# Minibinder variants against competence protein ComFB

Target, ComFB from Alicyclobacillus: MPIVNVTEQLATQLLQDSEIYDLLKCKCEQCISDVLAMALNRLPARYVTTDTGRVFVNASYYLHPQLQSDIVTELTRSALQVSSHPHHAQQPKVADTP

Starting binder, 94 residues: SNHLPFYEFEMLVLLGKNEYRFNLIIAKGKKPKVIVNPAMKEMLKKVPSVEITDTNGNTMIVEHDDKEKDEDKSFDKFMAKIEKTPDKLIKLQN

Here is the predicted structure of the unmutated complex.
Amino acid sequence: MPIVNVTEQLATQLLQDSEIYDLLKCKCEQCISDVLAMALNRLPARYVTTDTGRVFVNASYYLHPQLQSDIVTELTRSALQVSSHPHHAQQPKVADTP
Amino acid sequence: SNHLPFYEFEMLVLLGKNEYRFNLIIAKGKKPKVIVNPAMKEMLKKVPSVEITDTNGNTMIVEHDDKEKDEDKSFDKFMAKIEKTPDKLIKLQN
């Protein structure tokens, strides 16, 4: 099984599934990546190599409100910073690649 | 710094014997907005007030209005008060 960073998975999901997404003026792949990278560089990584480890780490975040809040805080900070200095106009969907 | 597109505060929540400290990011603009996760929302519904501190150490208490019996409307009013914190803290400095 490949190594997985659970913090990255949770941050990616929260960015897409929360009001944080609506803070972005540009929603292109580069701007989304900029937000995630900025937020993840301020958050602790949580690497796992098994599905049991993934479930354990996810449950830990669910049980600890401050850990959830840290991800939301860093995503919000990053989304606002990226939106205040956008490098791209919103782009049409990229065609499929091989 | 002063050119950031948001205000940053610490929110202290006392729930029973537990003390929780959250970082609040409040966007600047016509409609300042605080984004909370579901766990924080449930905690905020249960407390009579929160203490908000800015980066300079200025502190204020934001009280949860208990006149509204609809829990969701009561929470929305509480969040609206929290979202007005930058204006209130600026007035305290004057």

## The site

The binder lays three strands and their adjoining loops against a largely helical surface. Strand 1 and the loop before it meet target R77, L80, Q81 and S84. Strand 2 runs along the target from P65 to L80, with backbone hydrogen bonds to target Q66 and T73. Strand 3 reaches target E19, I20, L23 and V72, and binder helix 1 sits beside target P65.

All structures and binding effects here are computational predictions, with no experimental measurements behind them. Every mutation is in the binder, and each mutant is built from and compared with the incumbent, the best design so far.

## Strand 1 and the loop before it

E8D shortens a strand 1 glutamate that forms a salt bridge with target R77. The mutation is predicted to be neutral and is not kept. Aspartate makes the same bridge, which suggests that the flexible arginine can reach either acid.

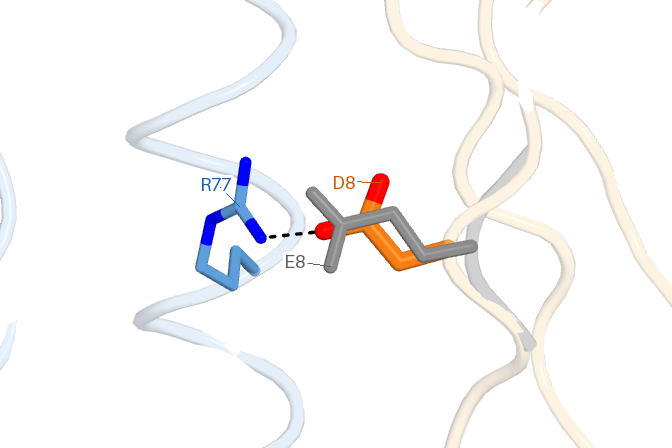
E8D beside target R77, with the old side chain in gray, the new one in orange and target residues in blue. In every panel, a dashed line is a polar contact in that particular model; the text follows the consensus of the predictions, so the two can differ.

L4I changes a loop leucine that only grazes target Q81. This mutant is a poorer predicted binder, so the starting design stays. It cannot be placed reliably on the target. Branching next to the backbone may constrain the loop, but the faint original contact does not explain the loss.

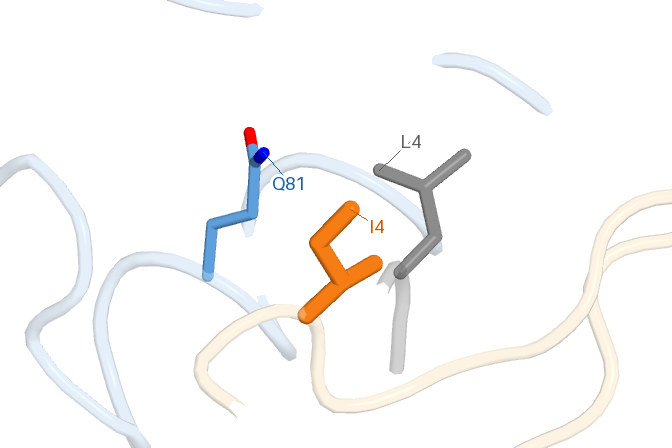
L4I with target Q81.

## Strands 2 and 3 and the flanking loops

R21Q replaces a strand 2 arginine that has a backbone hydrogen bond to target Q66. The ranking hardly moves, and arginine stays. Glutamine keeps the bond, as expected for an interaction that runs through the main chain.

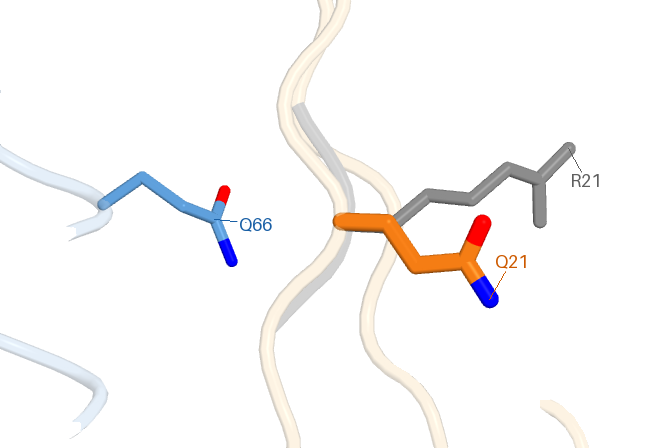
R21Q with target Q66.

K33Y puts an aromatic ring in place of a loop lysine that pairs with target E19. Predicted binding is about the same, and the mutation is not adopted. The salt bridge goes, tyrosine rests against target L23, and binder N37 gains a hydrogen bond to target Q68. These gains and losses may roughly cancel.

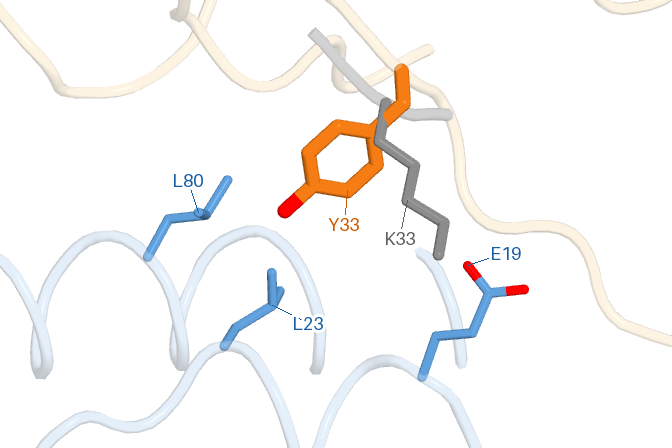
K33Y with target E19, L23 and L80.

I25S alters a strand 2 isoleucine that lies against target T73 and T76. It is predicted to impair binding severely and is dropped. No dependable bound arrangement emerges. The likely reason is that small, polar serine cannot cover the threonine methyl groups, leaving a gap in the middle of the interface.

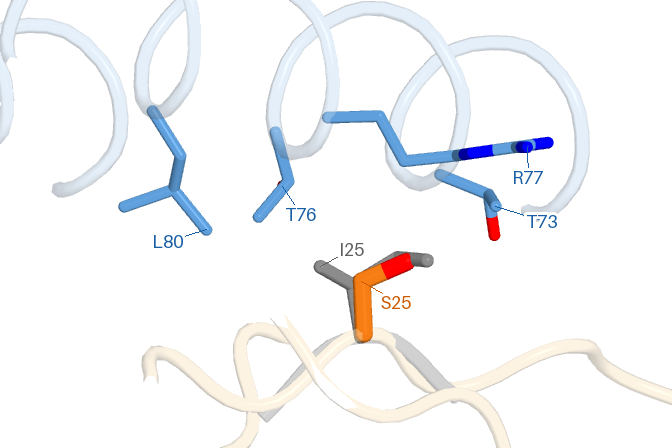
I25S with target T73, T76, R77 and L80.

P5W substitutes tryptophan for a loop proline in contact with target L80, Q81 and S84. The mutant ranks lower, and proline is retained. Its position on the target is uncertain. The indole may be too bulky here, or the loop may depend on the rigidity of proline.

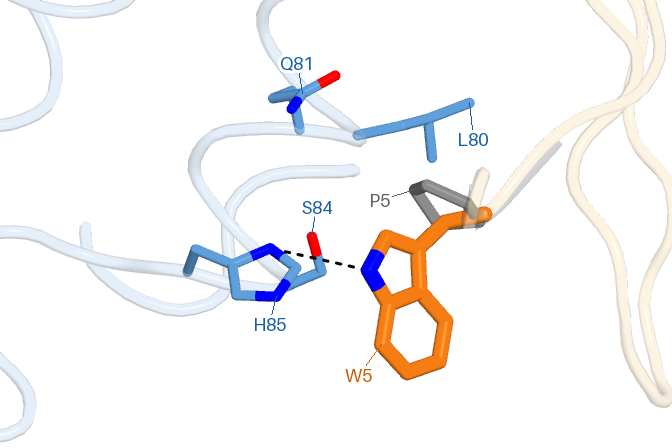
P5W with target L80, Q81, S84 and H85.

N37S shortens the asparagine in the loop after strand 3, where it touches target Q68. The mutation is predicted to improve binding, and this mutant becomes the incumbent. Serine contacts target Q68, S69 and V72 and hydrogen bonds to S69, while binder A39 gains a backbone hydrogen bond to target Q68. A smaller polar side chain probably lets this segment settle closer to the target helix.

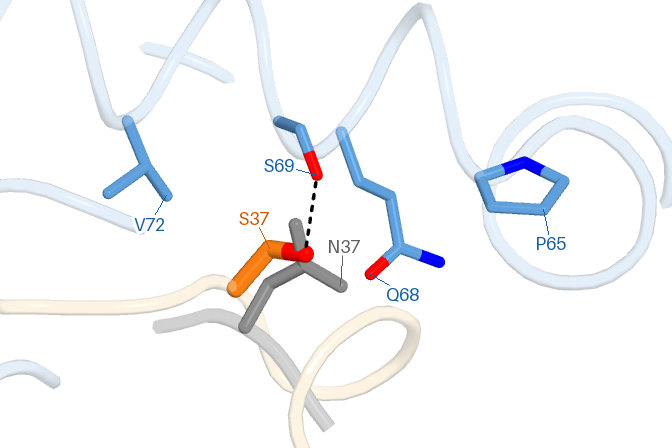
N37S with target P65, Q68, S69 and V72.

Y20M, made on the N37S background, exchanges a strand 2 tyrosine that leans on target P65. It is predicted to be neutral and is not carried forward. Methionine only brushes target P65 and Q66, so the ring's contact appears to contribute little in this design.

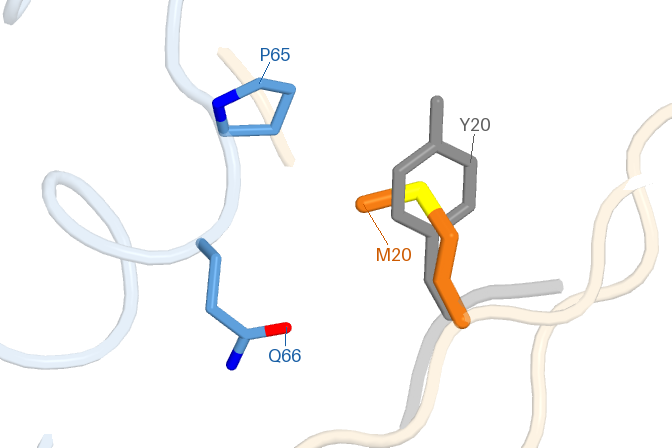
Y20M with target P65 and Q66, the old binder laid onto the new pose.

I35N places an amide on strand 3, where isoleucine nestles against target E19, I20 and L23. The result is a far poorer predicted binder, and isoleucine stays. Of those contacts, asparagine keeps only target I20, and binder K33 loses its salt bridge to target E19. A new contact between binder P38 and target L14 does not compensate. The patch formed by target I20 and L23 seems to need a hydrophobic partner.

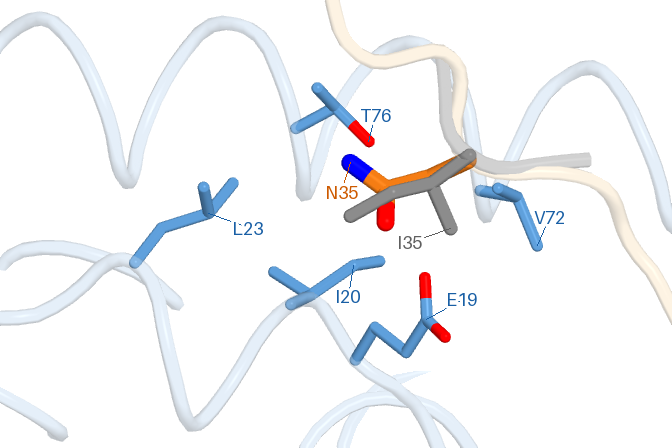
I35N with target E19, I20, L23, V72 and T76.

## Helix 1 and the rim

P38T changes the proline at the start of helix 1, which has only marginal contact with target Q68. The mutant ranks about level with the incumbent, which stands. Threonine is just as peripheral to target Q68, suggesting that the proline ring is not essential here.

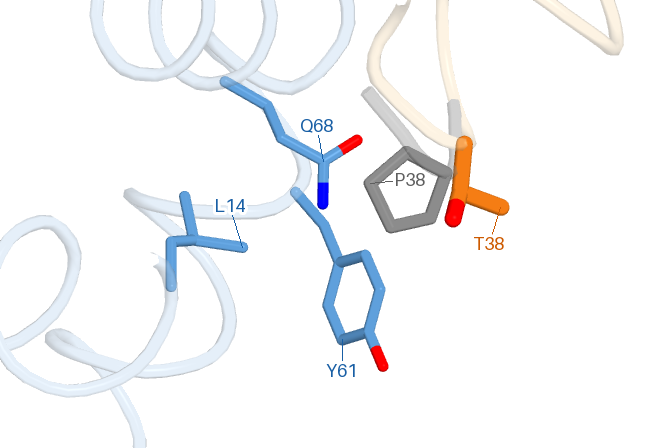
P38T with target L14, Y61 and Q68.

R21K swaps one basic residue for another at the strand 2 position with the backbone hydrogen bond to target Q66. The predicted effect is neutral, so arginine remains. The bond persists with lysine, as it does with glutamine, and both results point to a position where side-chain identity matters little.

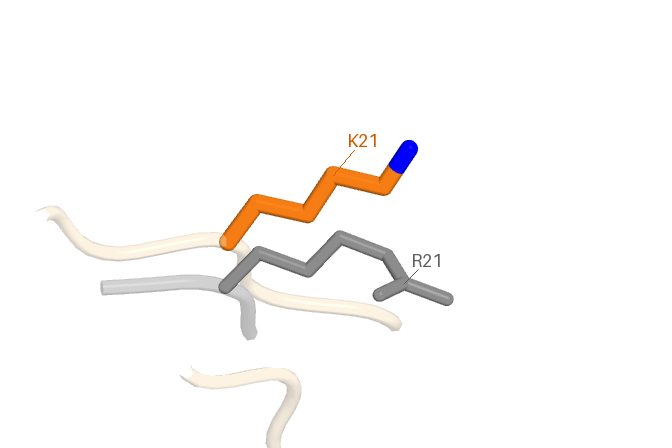
R21K, with no target residue close enough to be drawn.

L4S puts a small polar residue in place of the loop leucine that skims target Q81. Predicted binding is essentially unchanged, and the mutation is not kept. Serine makes no persistent target contact. Leucine's contact therefore looks dispensable, and the penalty for L4I more likely comes from the shape of isoleucine.

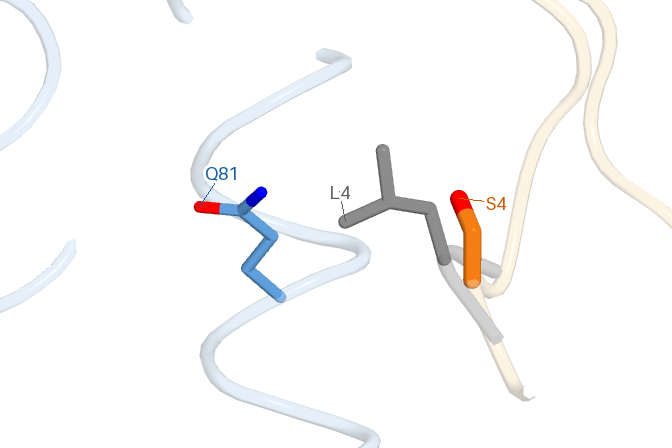
L4S with target Q81.

M43V trims a helix 1 methionine that rests on target P65. This is predicted to be beneficial, making N37S+M43V the incumbent. Valine still touches target P65, and other binder residues gain contacts: Y20 with target Q66, P38 with target L14, and M40 with target P65. Binder F22 loses its contact with target Q66, and binder S37 its hydrogen bond to target S69. The shorter side chain may let helix 1 shift and engage more broadly, outweighing those losses.

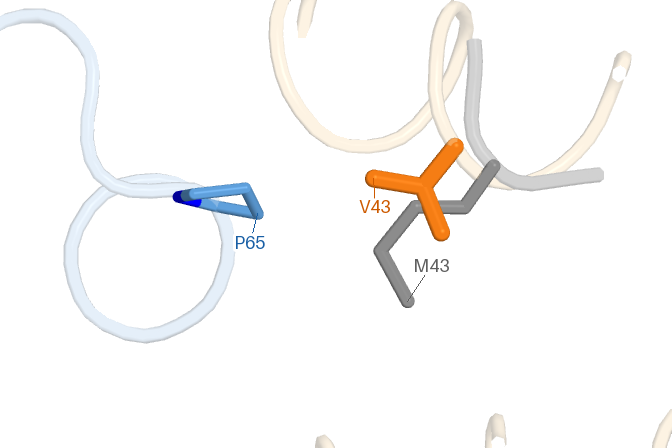
M43V with target P65.

## Strand 3

V36M lengthens a valine that lies just within reach of target V72. The mutant is neither a better nor a poorer predicted binder, and valine stays. Methionine makes similarly slight contact, while binder I35 picks up a contact with target V72. Position 36 seems poorly placed to make use of a longer side chain.

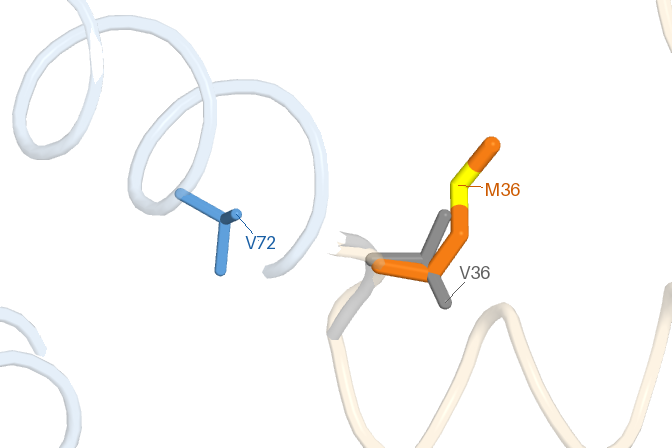
V36M with target V72.

I35E introduces a carboxylate where isoleucine meets target E19, I20 and L23. It is predicted to be strongly deleterious and is discarded. The mutant has no well-defined placement on the target. Burying a charge against hydrophobic residues is probably costly, and target E19 may add repulsion. Since uncharged asparagine also fares badly, lost hydrophobic packing is the simplest shared explanation.

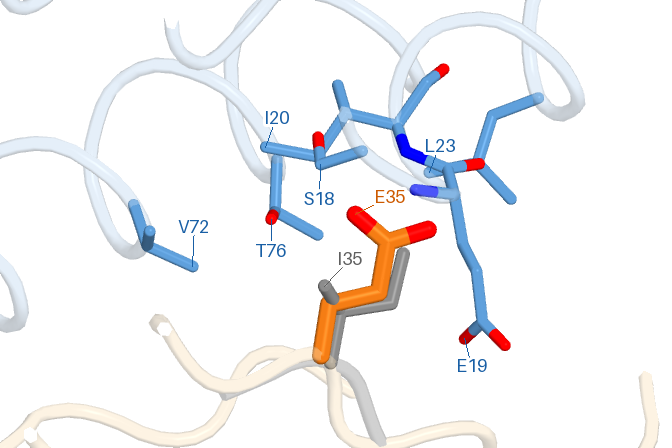
I35E laid onto the earlier design's pose, with target S18, E19, I20, L23, V72 and T76.

## Helix 2 and strand 1

P86I replaces a helix 2 proline that has no lasting contact with the target. The mutant ranks higher, and N37S+M43V+P86I takes over as the incumbent. Isoleucine does not engage the target either. Elsewhere, binder I35 gains a contact with target V72 and binder P38 one with target Y61, while binder S37 loses target V72. Removing a proline may steady the helix and subtly adjust the fold, but the contacts do not establish a cause.

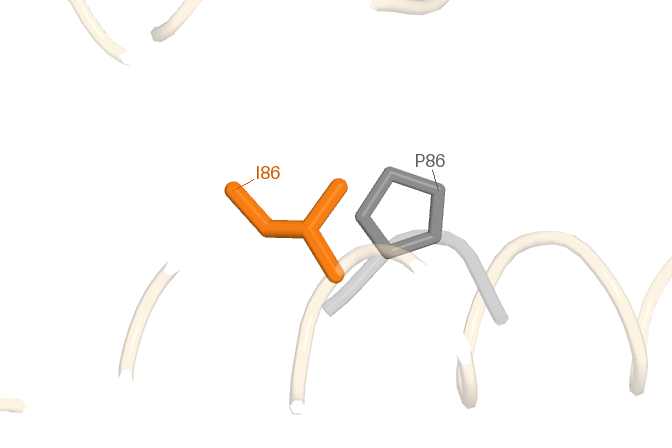
P86I with the old binder laid onto the new pose and no target residue near enough to be drawn.

F6Y adds a hydroxyl to the strand 1 phenylalanine that lies across target R77, L80 and Q81. It is predicted to leave binding much as it is, and phenylalanine is retained. Tyrosine preserves those contacts and adds a hydrogen bond to target R77, while binder S37 loses the hydrogen bond it makes to target Q68 in the incumbent. The ring common to both residues probably does most of the work.

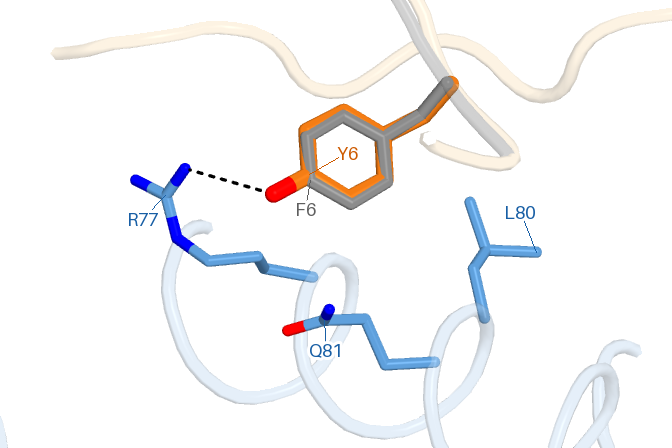
F6Y with target R77, L80 and Q81.

## The whole interface

The best design overall is N37S+M43V+P86I, a far better predicted binder than the start, and its interface is modelled with confidence.

Its sequence: SNHLPFYEFEMLVLLGKNEYRFNLIIAKGKKPKVIVSPAMKEVLKKVPSVEITDTNGNTMIVEHDDKEKDEDKSFDKFMAKIEKTIDKLIKLQN

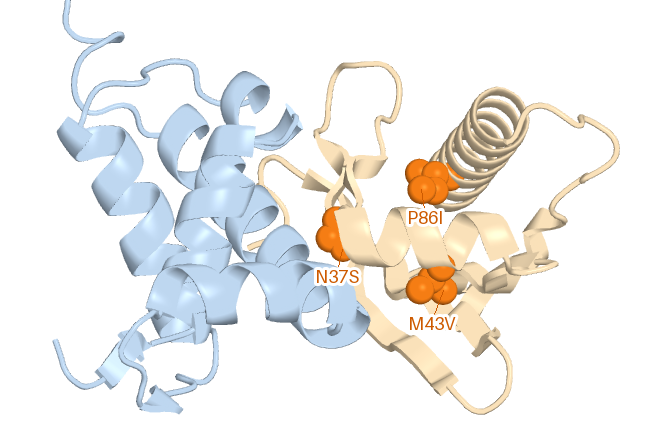
The final complex, with the target in pale blue, the binder in pale orange and the side chains that differ from the start as orange spheres.

## What ComFB wants from a binder

The predictions most clearly favor hydrophobic side chains at binder positions 25 and 35. Isoleucine 25 covers target T73, T76 and R77, and isoleucine 35 covers target E19, I20, L23 and V72. Every polar or charged replacement tried at these positions carries a large predicted penalty. Near target L80, they favor proline over tryptophan at binder position 5 and accept either phenylalanine or tyrosine at 6.

Around target P65 and Q68, compact residues are preferred: a small hydrogen-bonding serine at binder position 37 and a short hydrophobic valine at 43, each accompanied by new contacts from other binder residues. Away from the interface, isoleucine ranks above proline at position 86 in helix 2.

There is more freedom at binder position 8, where either acid pairs with target R77, and at 21, which bonds through the backbone. The substitutions tried at 20, 33, 36 and 38 are also tolerated. The predictions argue against polar groups at 25 and 35, tryptophan at 5 and isoleucine at 4.